# A nanobody against a charged helix of Holliday junction resolvase

The site on this Holliday junction resolvase, from an uncultured archaeon, mixes charge with grease. One helix presents acidic and basic side chains among hydrophobic ones, and a nearby strand offers exposed backbone and a glutamate. A binder has to cover the nonpolar surface while compensating the polar groups that it takes out of water.

Target: MNKIDIQRKRNDIRRLFKHSSGIHVNCIRINTGNTEEHERAKFDLCWRLQKLGHHFITEAEFEKGGRADLVNLDLGKCYEIVKSEGKKSIQLKQTKYPLPIEVFEI

Starting nanobody: QVQLQESGGGLVQAGGSLRLSCAKSGRTDGIFAMGWFRQAPGKEREFVAAIWLISGYTNYADSVKGRFTILRDKGMNTAYLQMNSLEPEDTAVYYCAASEYVSFREKYFAFWGQGTQVTVSS

In silico complex, binder last:
Amino acid sequence: MNKIDIQRKRNDIRRLFKHSSGIHVNCIRINTGNTEEHERAKFDLCWRLQKLGHHFITEAEFEKGGRADLVNLDLGKCYEIVKSEGKKSIQLKQTKYPLPIEVFEI
Amino acid sequence: QVQLQESGGGLVQAGGSLRLSCAKSGRTDGIFAMGWFRQAPGKEREFVAAIWLISGYTNYADSVKGRFTILRDKGMNTAYLQMNSLEPEDTAVYYCAASEYVSFREKYFAFWGQGTQVTVSS
Repeated sequence: MNKIDIQRKRNDIRRLFKHSSGIHVNCIRINTGNTEEHERAKFDLCWRLQKLGHHFITEAEFEKGGRADLVNLDLGKCYEIVKSEGKKSIQLKQTKYPLPIEVFEI
Repeated sequence: QVQLQESGGGLVQAGGSLRLSCAKSGRTDGIFAMGWFRQAPGKEREFVAAIWLISGYTNYADSVKGRFTILRDKGMNTAYLQMNSLEPEDTAVYYCAASEYVSFREKYFAFWGQGTQVTVSS
């Protein structure tokens, strides 16, 4: 896949999100409603994506509602960080999200 | 393929200290966490401590908090477990483990060392 096709795919995925989220490509945005543990895990994931050359957005609000912790714009998937109630909550989120979810149970 | 090599186990008197080391090698670029688990004879293996390699965030079992410290080197290839104020109940085989996930849960640690014996005598 050439560079133009890669960027086109990234832009197509970004269109799923509100402008207020989609403009913060490769920015790690903290959510003050989350625990330190959650936010540190998010940082570690973002750093790995940066090493792979993947683009990402954090605290990504979908146009149609819902917020993902982290979205990989190259792979077209969400990463959700959970501690205690991940499975039931994730199943519900998957019914709302237009992208597949990979779970990180911390 | 990830390989883990433990060192530093041995025999020590109660109240003493040991430092365990674990070096990872092979295809390690996907490893997010390293940690230590232990298994005493006739018991289930239990979590001791782990560290997330990028952020340095740590977690400890309640039984070792304040006595054990997990550390990593700058290159993030070696994890250390500094064990102070050792008690006979700390006697176990200590296993280094590594995870491709940002997690402290044993089920997400897919790579394991051979184990090193720690024996704490009265």

Every structure here is modelled, and every binding outcome is predicted from it rather than measured. Numbering is sequential along each chain and follows no antibody scheme. Each variant is made from the best design so far, the incumbent, and compared with it.

## CDR2 and the helix aspartate

According to the prediction, S55H makes the binder far worse at holding the target. Binder Ser55 makes backbone hydrogen bonds to target Arg40 and Asp44, and its hydroxyl also bonds to Asp44. The histidine variant has no reliable pose, but a ring is probably too bulky so close to the helix.

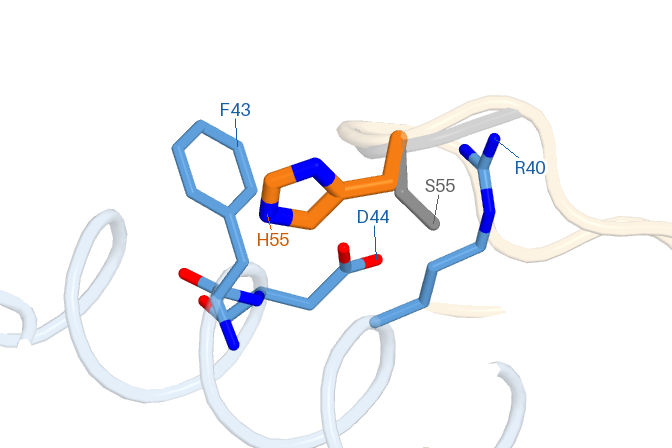
S55H laid onto the incumbent's pose, with the old side chain gray, the new one orange and target Arg40, Phe43 and Asp44 blue. Each close-up shows one of several predicted models, with close polar atoms joined by dashes; only those that persist from model to model count as bonds in the text.

With S55P in place, binding is expected to fall steeply. Proline has neither a hydroxyl nor a backbone NH, and it restricts the loop's shape. No dependable pose emerges, plausibly because the serine's hydrogen-bond network cannot form.

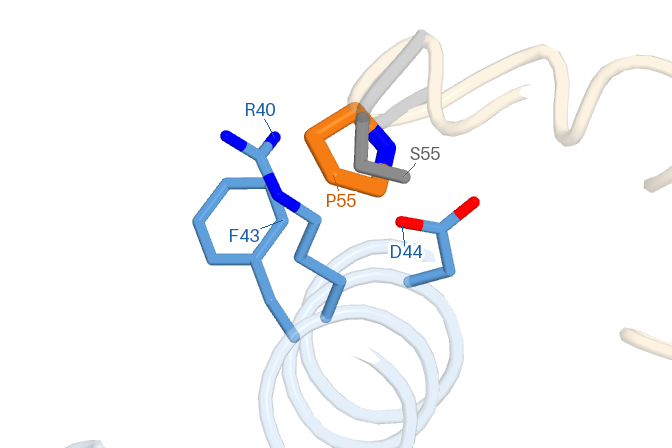
S55P on the incumbent's pose, beside target Arg40, Phe43 and Asp44.

## CDR3 at the strand, CDR2 along the helix

What Y101L/F104R does in the model is sharply reduce binding. In CDR3, Tyr101 rests against target Phe104, while the binder's own Phe104 only grazes target Glu37 and Ile106. With two aromatics replaced and no trustworthy pose, neither swap can be singled out.

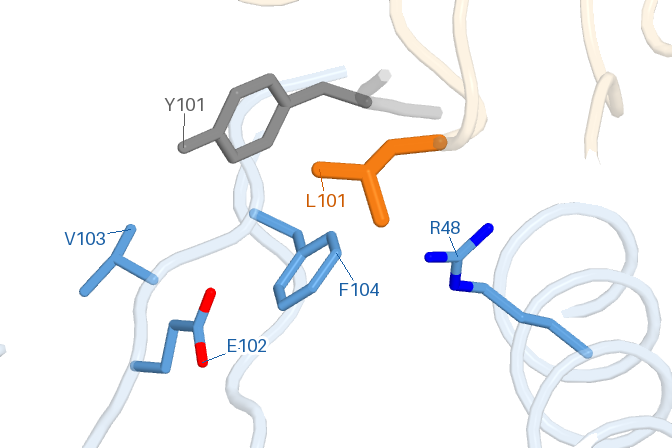
Y101L with target Arg48, Glu102, Val103 and Phe104.

As a variant of the incumbent, Y57D is predicted to be a much weaker binder. Tyr57 of CDR2 lies across target Glu36, Glu37 and Arg40. The variant's placement is uncertain, but aspartate would give up that broad cover and bring a negative charge near two glutamates.

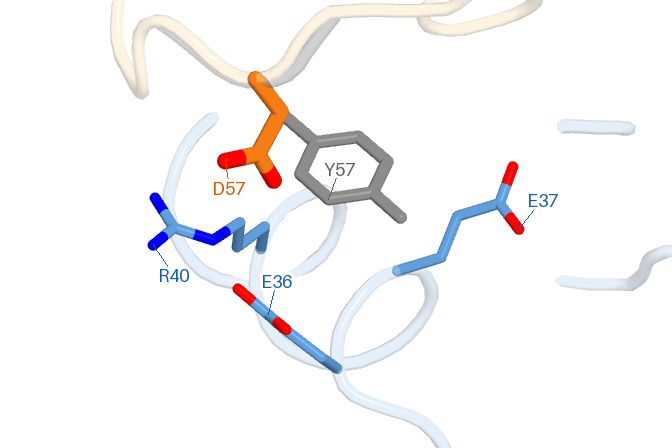
Y57D on the incumbent's pose, near target Glu36, Glu37 and Arg40.

For R105S, predicted binding deteriorates severely. Arg105 of CDR3 hydrogen-bonds to the backbone of target Lys83 and Ile106, and lies along target Glu105 in a salt bridge. Serine, short and neutral, seems unable to span these partners, and the model settles on no clear pose.

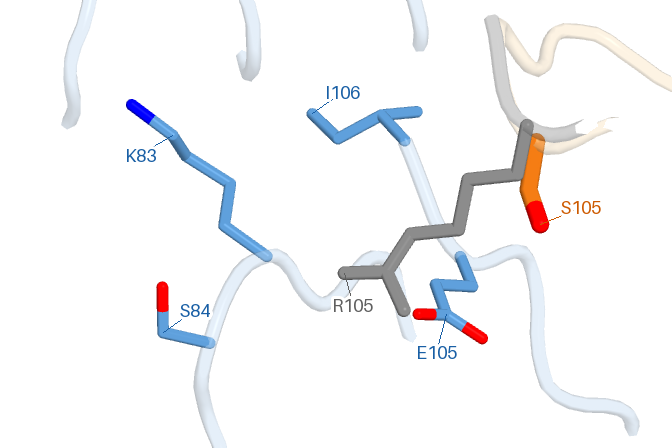
R105S with target Lys83, Ser84, Glu105 and Ile106.

The computed consequence of Y57R is a large loss of binding. A positive charge might seem to suit target Glu36 and Glu37, yet the variant cannot be placed with confidence. Since both charges fail, the tyrosine's shape probably matters more than electrostatics here.

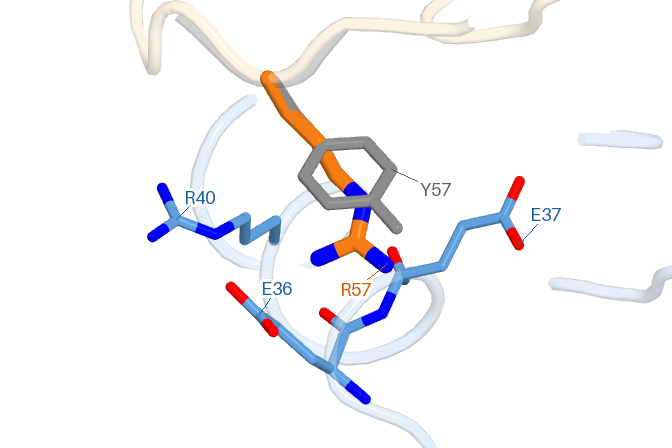
Y57R on the incumbent's pose, near target Glu36, Glu37 and Arg40.

By the prediction, Y57G/R105I leaves the binder much less able to hold the target. Glycine removes the ring from the helix, and isoleucine cannot make the arginine's salt bridge or side-chain hydrogen bonds. Either loss might suffice, and there is no reliable pose to inspect.

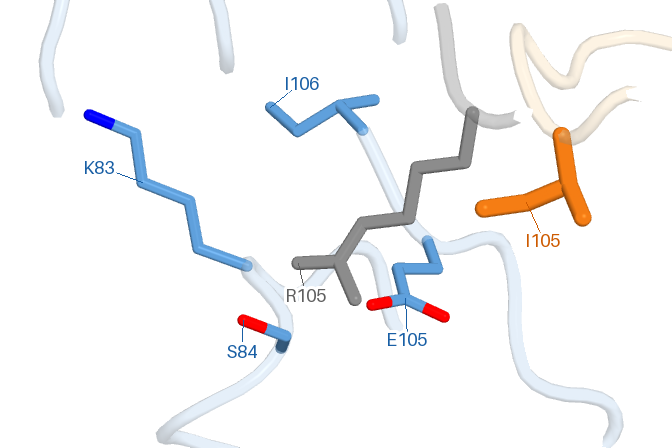
R105I with target Lys83, Ser84, Glu105 and Ile106.

Once Y57H is introduced, binding is expected to drop far below the incumbent's. Histidine keeps a flat ring, but the pose is again unresolved. Its smaller, more polar ring apparently cannot stand in for tyrosine over target Glu36, Glu37 and Arg40.

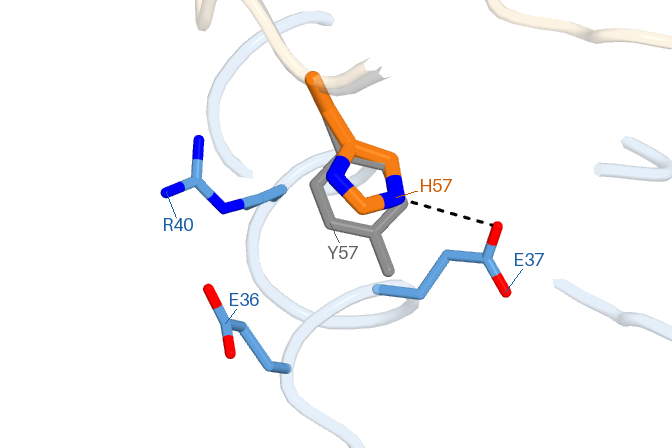
Y57H with target Glu36, Glu37 and Arg40.

What I54M does is greatly weaken modelled binding. Ile54 of CDR2 nestles against target Phe43, Asp44 and Trp47. Methionine is also hydrophobic but longer and more flexible, so the fit may depend on a compact, branched shape, though no firm pose confirms this.

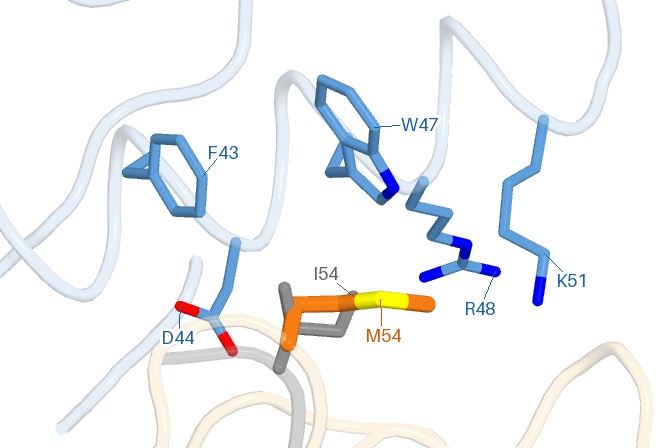
I54M with target Phe43, Asp44, Trp47, Arg48 and Lys51.

Set against the incumbent, still the starting design, Y101Q is predicted to be a stronger binder. Glutamine leans on target Phe104 as the tyrosine does, so this contact needs no aromatic ring from the binder. The contacts do not explain the gain itself. Y101Q is carried forward.

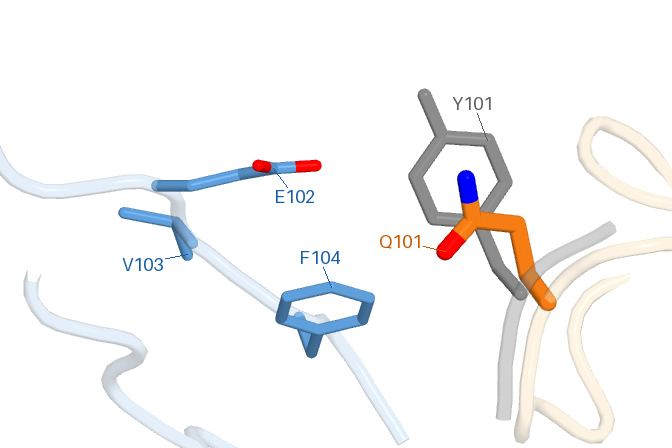
Y101Q with target Glu102, Val103 and Phe104.

## The helix face and the strand glutamate

For F32L, predicted binding improves. In the incumbent, Phe32 of CDR1 touches target Arg48, and leucine keeps that contact. Binder Ile54 also gains a backbone hydrogen bond to target Asp44, suggesting that the smaller side chain lets CDR2 seat better. The swap is kept.

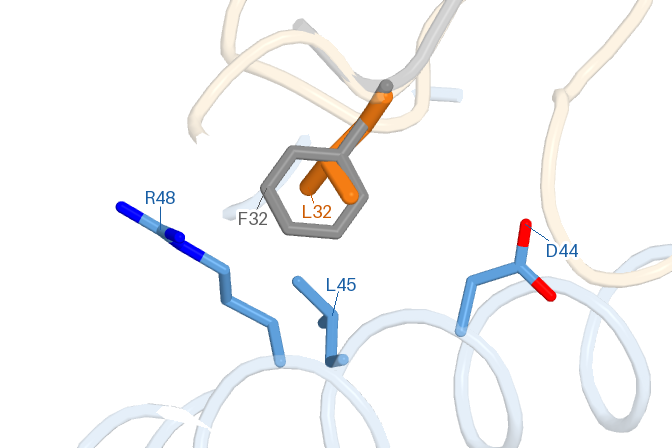
F32L with target Asp44, Leu45 and Arg48.

The modelled consequence of Y57S/K107Q is a heavy loss. Binder Ser57 only brushes target Arg40 and leaves both helix glutamates, while Gln107 in CDR3 gives up the lysine's salt bridge to target Glu105. Two more hydrogen bonds disappear, from binder Ile54 to target Asp44 and from binder Arg105 to target Lys83. Both swaps may contribute.

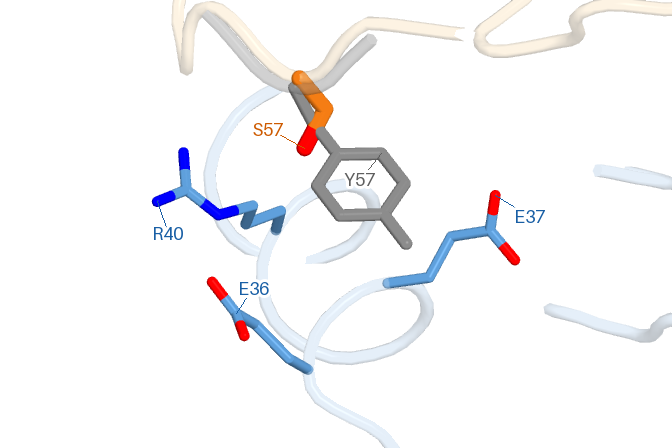
Y57S with target Glu36, Glu37 and Arg40.

According to the prediction, V102P makes the binder better at holding the target. The incumbent's Val102, in CDR3, sits on target Ala41 and Leu45; proline keeps both and adds Asp44. Its ring may fit the helix more closely and stiffen the loop in a useful shape. Pro102 joins the incumbent.

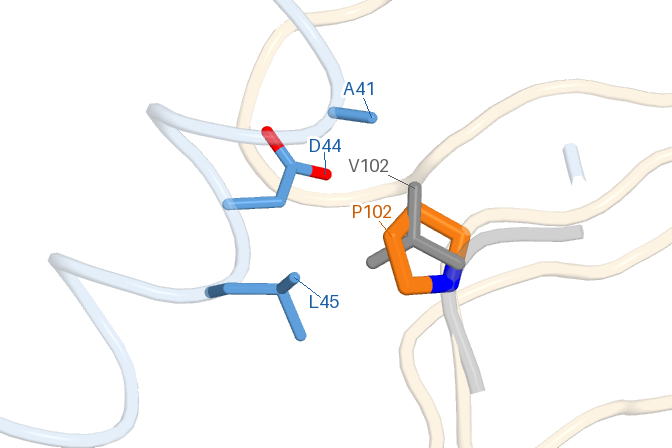
V102P with target Ala41, Asp44 and Leu45.

With W52H/R105K, binding is expected to decrease greatly. Trp52 of CDR2 bridges target Glu37, Arg40, Ala41 and Ile106, whereas histidine picks up Asp44 but loses Glu37 and Ile106. Binder Lys105 still touches target Glu105 but lacks the backbone bonds made by arginine, whose forked tip can serve several acceptors. Binder Pro102 also leaves target Asp44, and the cost cannot be divided between the swaps.

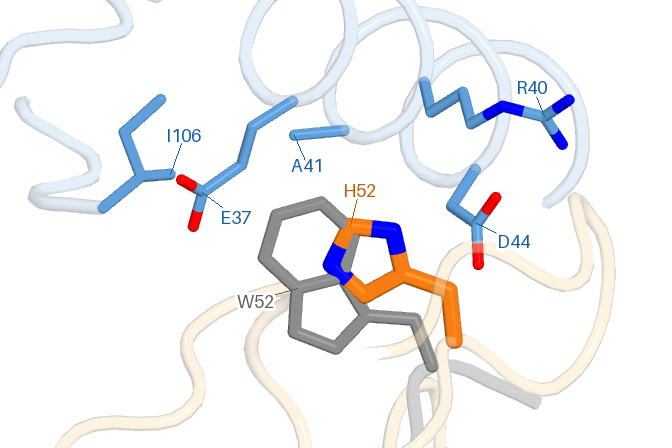
W52H with target Glu37, Arg40, Ala41, Asp44 and Ile106.

What Y108Q does is cut predicted binding sharply. Tyr108 of CDR3 both presses against target Glu105 and hydrogen-bonds to it, while glutamine hardly reaches it. The rigid ring probably supplies packing and holds the hydroxyl in position.

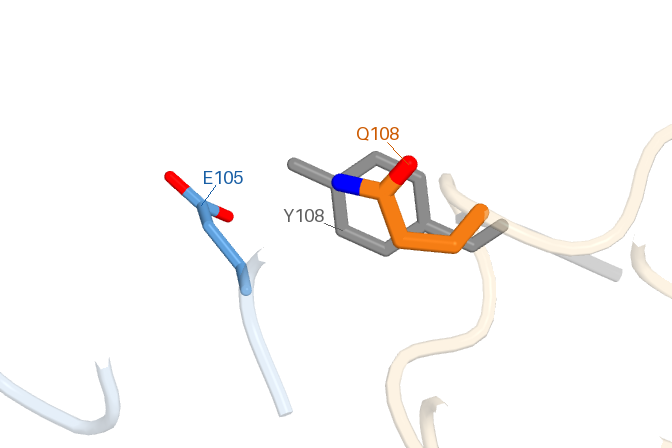
Y108Q with target Glu105.

## The loop bases and the middle of the helix

As a variant of the incumbent, A33T/S99A is predicted to bind more strongly. Neither position, in CDR1 and CDR3 respectively, makes a lasting target contact before or after. The contacts therefore offer no explanation, although one or both swaps might support the loops from within. Both are carried forward.

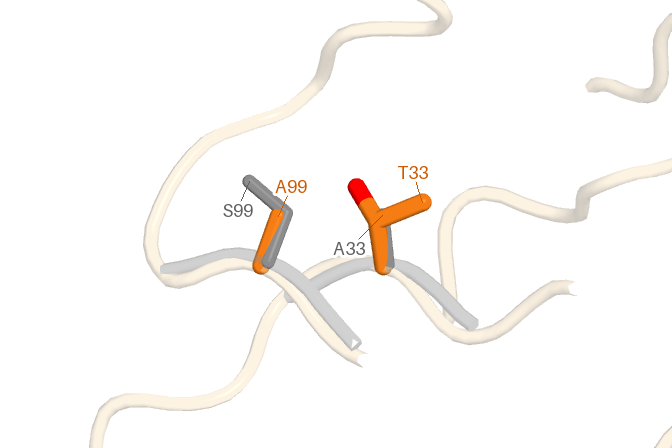
A33T/S99A, with no target residue close enough to be drawn.

For W52F/P102A, computed binding deteriorates badly. Binder Phe52 keeps target Arg40 and Ala41 but loses Glu37 and Ile106, and binder Ala102 retains only Ala41. Binder Gln101 also leaves target Phe104. New contacts from binder Phe104 to target Glu37 and binder Arg105 to target Ile106 apparently cannot make up for two smaller side chains.

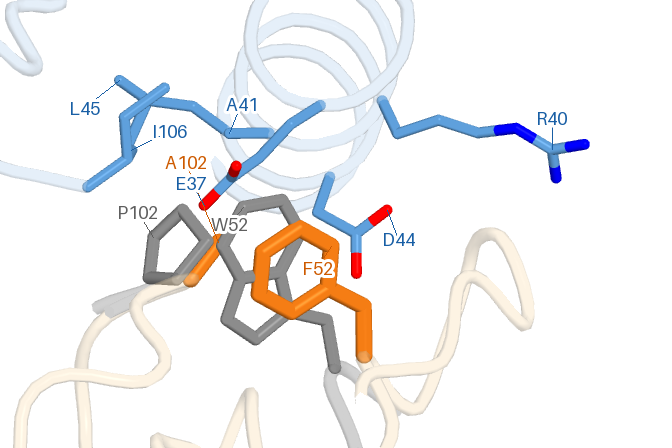
W52F/P102A with target Glu37, Arg40, Ala41, Asp44, Leu45 and Ile106.

The predicted consequence of S55Y is a large loss. Binder Ser55 now rests on target Arg40 as well as making its original hydrogen bonds. Tyrosine carries its hydroxyl much farther out and yields no credible pose, consistent with a tight space that suits a small donor.

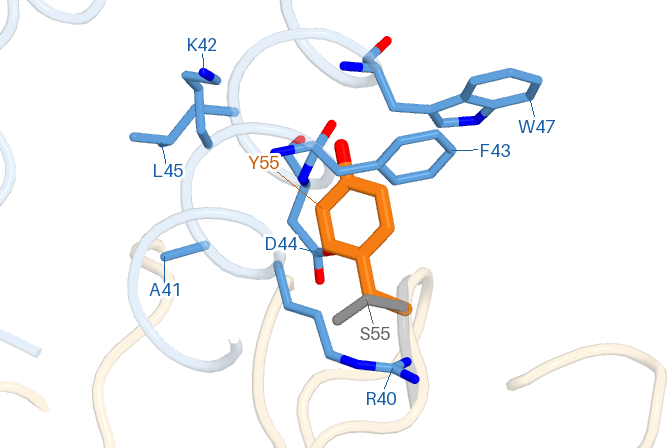
S55Y on the incumbent's pose, near target Arg40, Phe43, Asp44 and Trp47.

## The whole interface

The best design carries F32L/A33T/S99A/Y101Q/V102P. It is predicted to bind far better than the start, and its interface is modelled with confidence.

Final nanobody: QVQLQESGGGLVQAGGSLRLSCAKSGRTDGILTMGWFRQAPGKEREFVAAIWLISGYTNYADSVKGRFTILRDKGMNTAYLQMNSLEPEDTAVYYCAAAEQPSFREKYFAFWGQGTQVTVSS

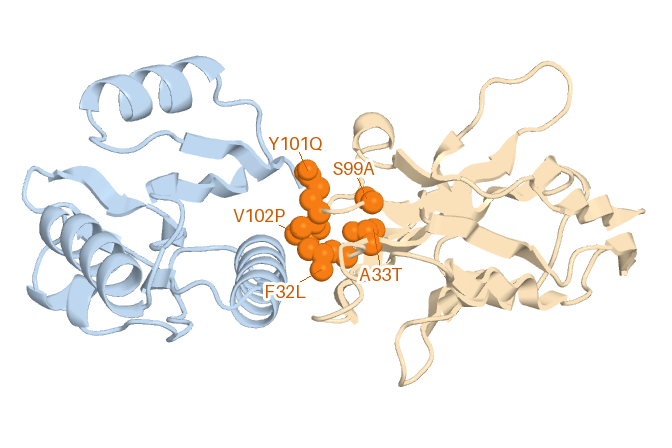
The final complex, with the target pale blue, the binder pale orange and the side chains that differ from the start as orange spheres.

On the target's helix, the predictions favor close shape matching by CDR2: broad aromatics at Trp52 and Tyr57, a branched hydrophobe at Ile54, and a small donor at Ser55 for target Asp44. Around target Glu105 they favor binder Arg105, Lys107 and Tyr108, with binder Ser103 bonding to its backbone. The cases for Trp52 and Lys107 rest on paired swaps and are less certain.

The predicted gains lie around this core, in binder Leu32 against target Arg48, Gln101 against target Phe104, Pro102 on the helix, and the Thr33 and Ala99 pair away from the contact surface. The predictions argue against bulk or proline at binder position 55, methionine at 54, shortening the side chains that reach target Glu105, and trading Tyr57 for a charge merely because the surface beneath it is charged.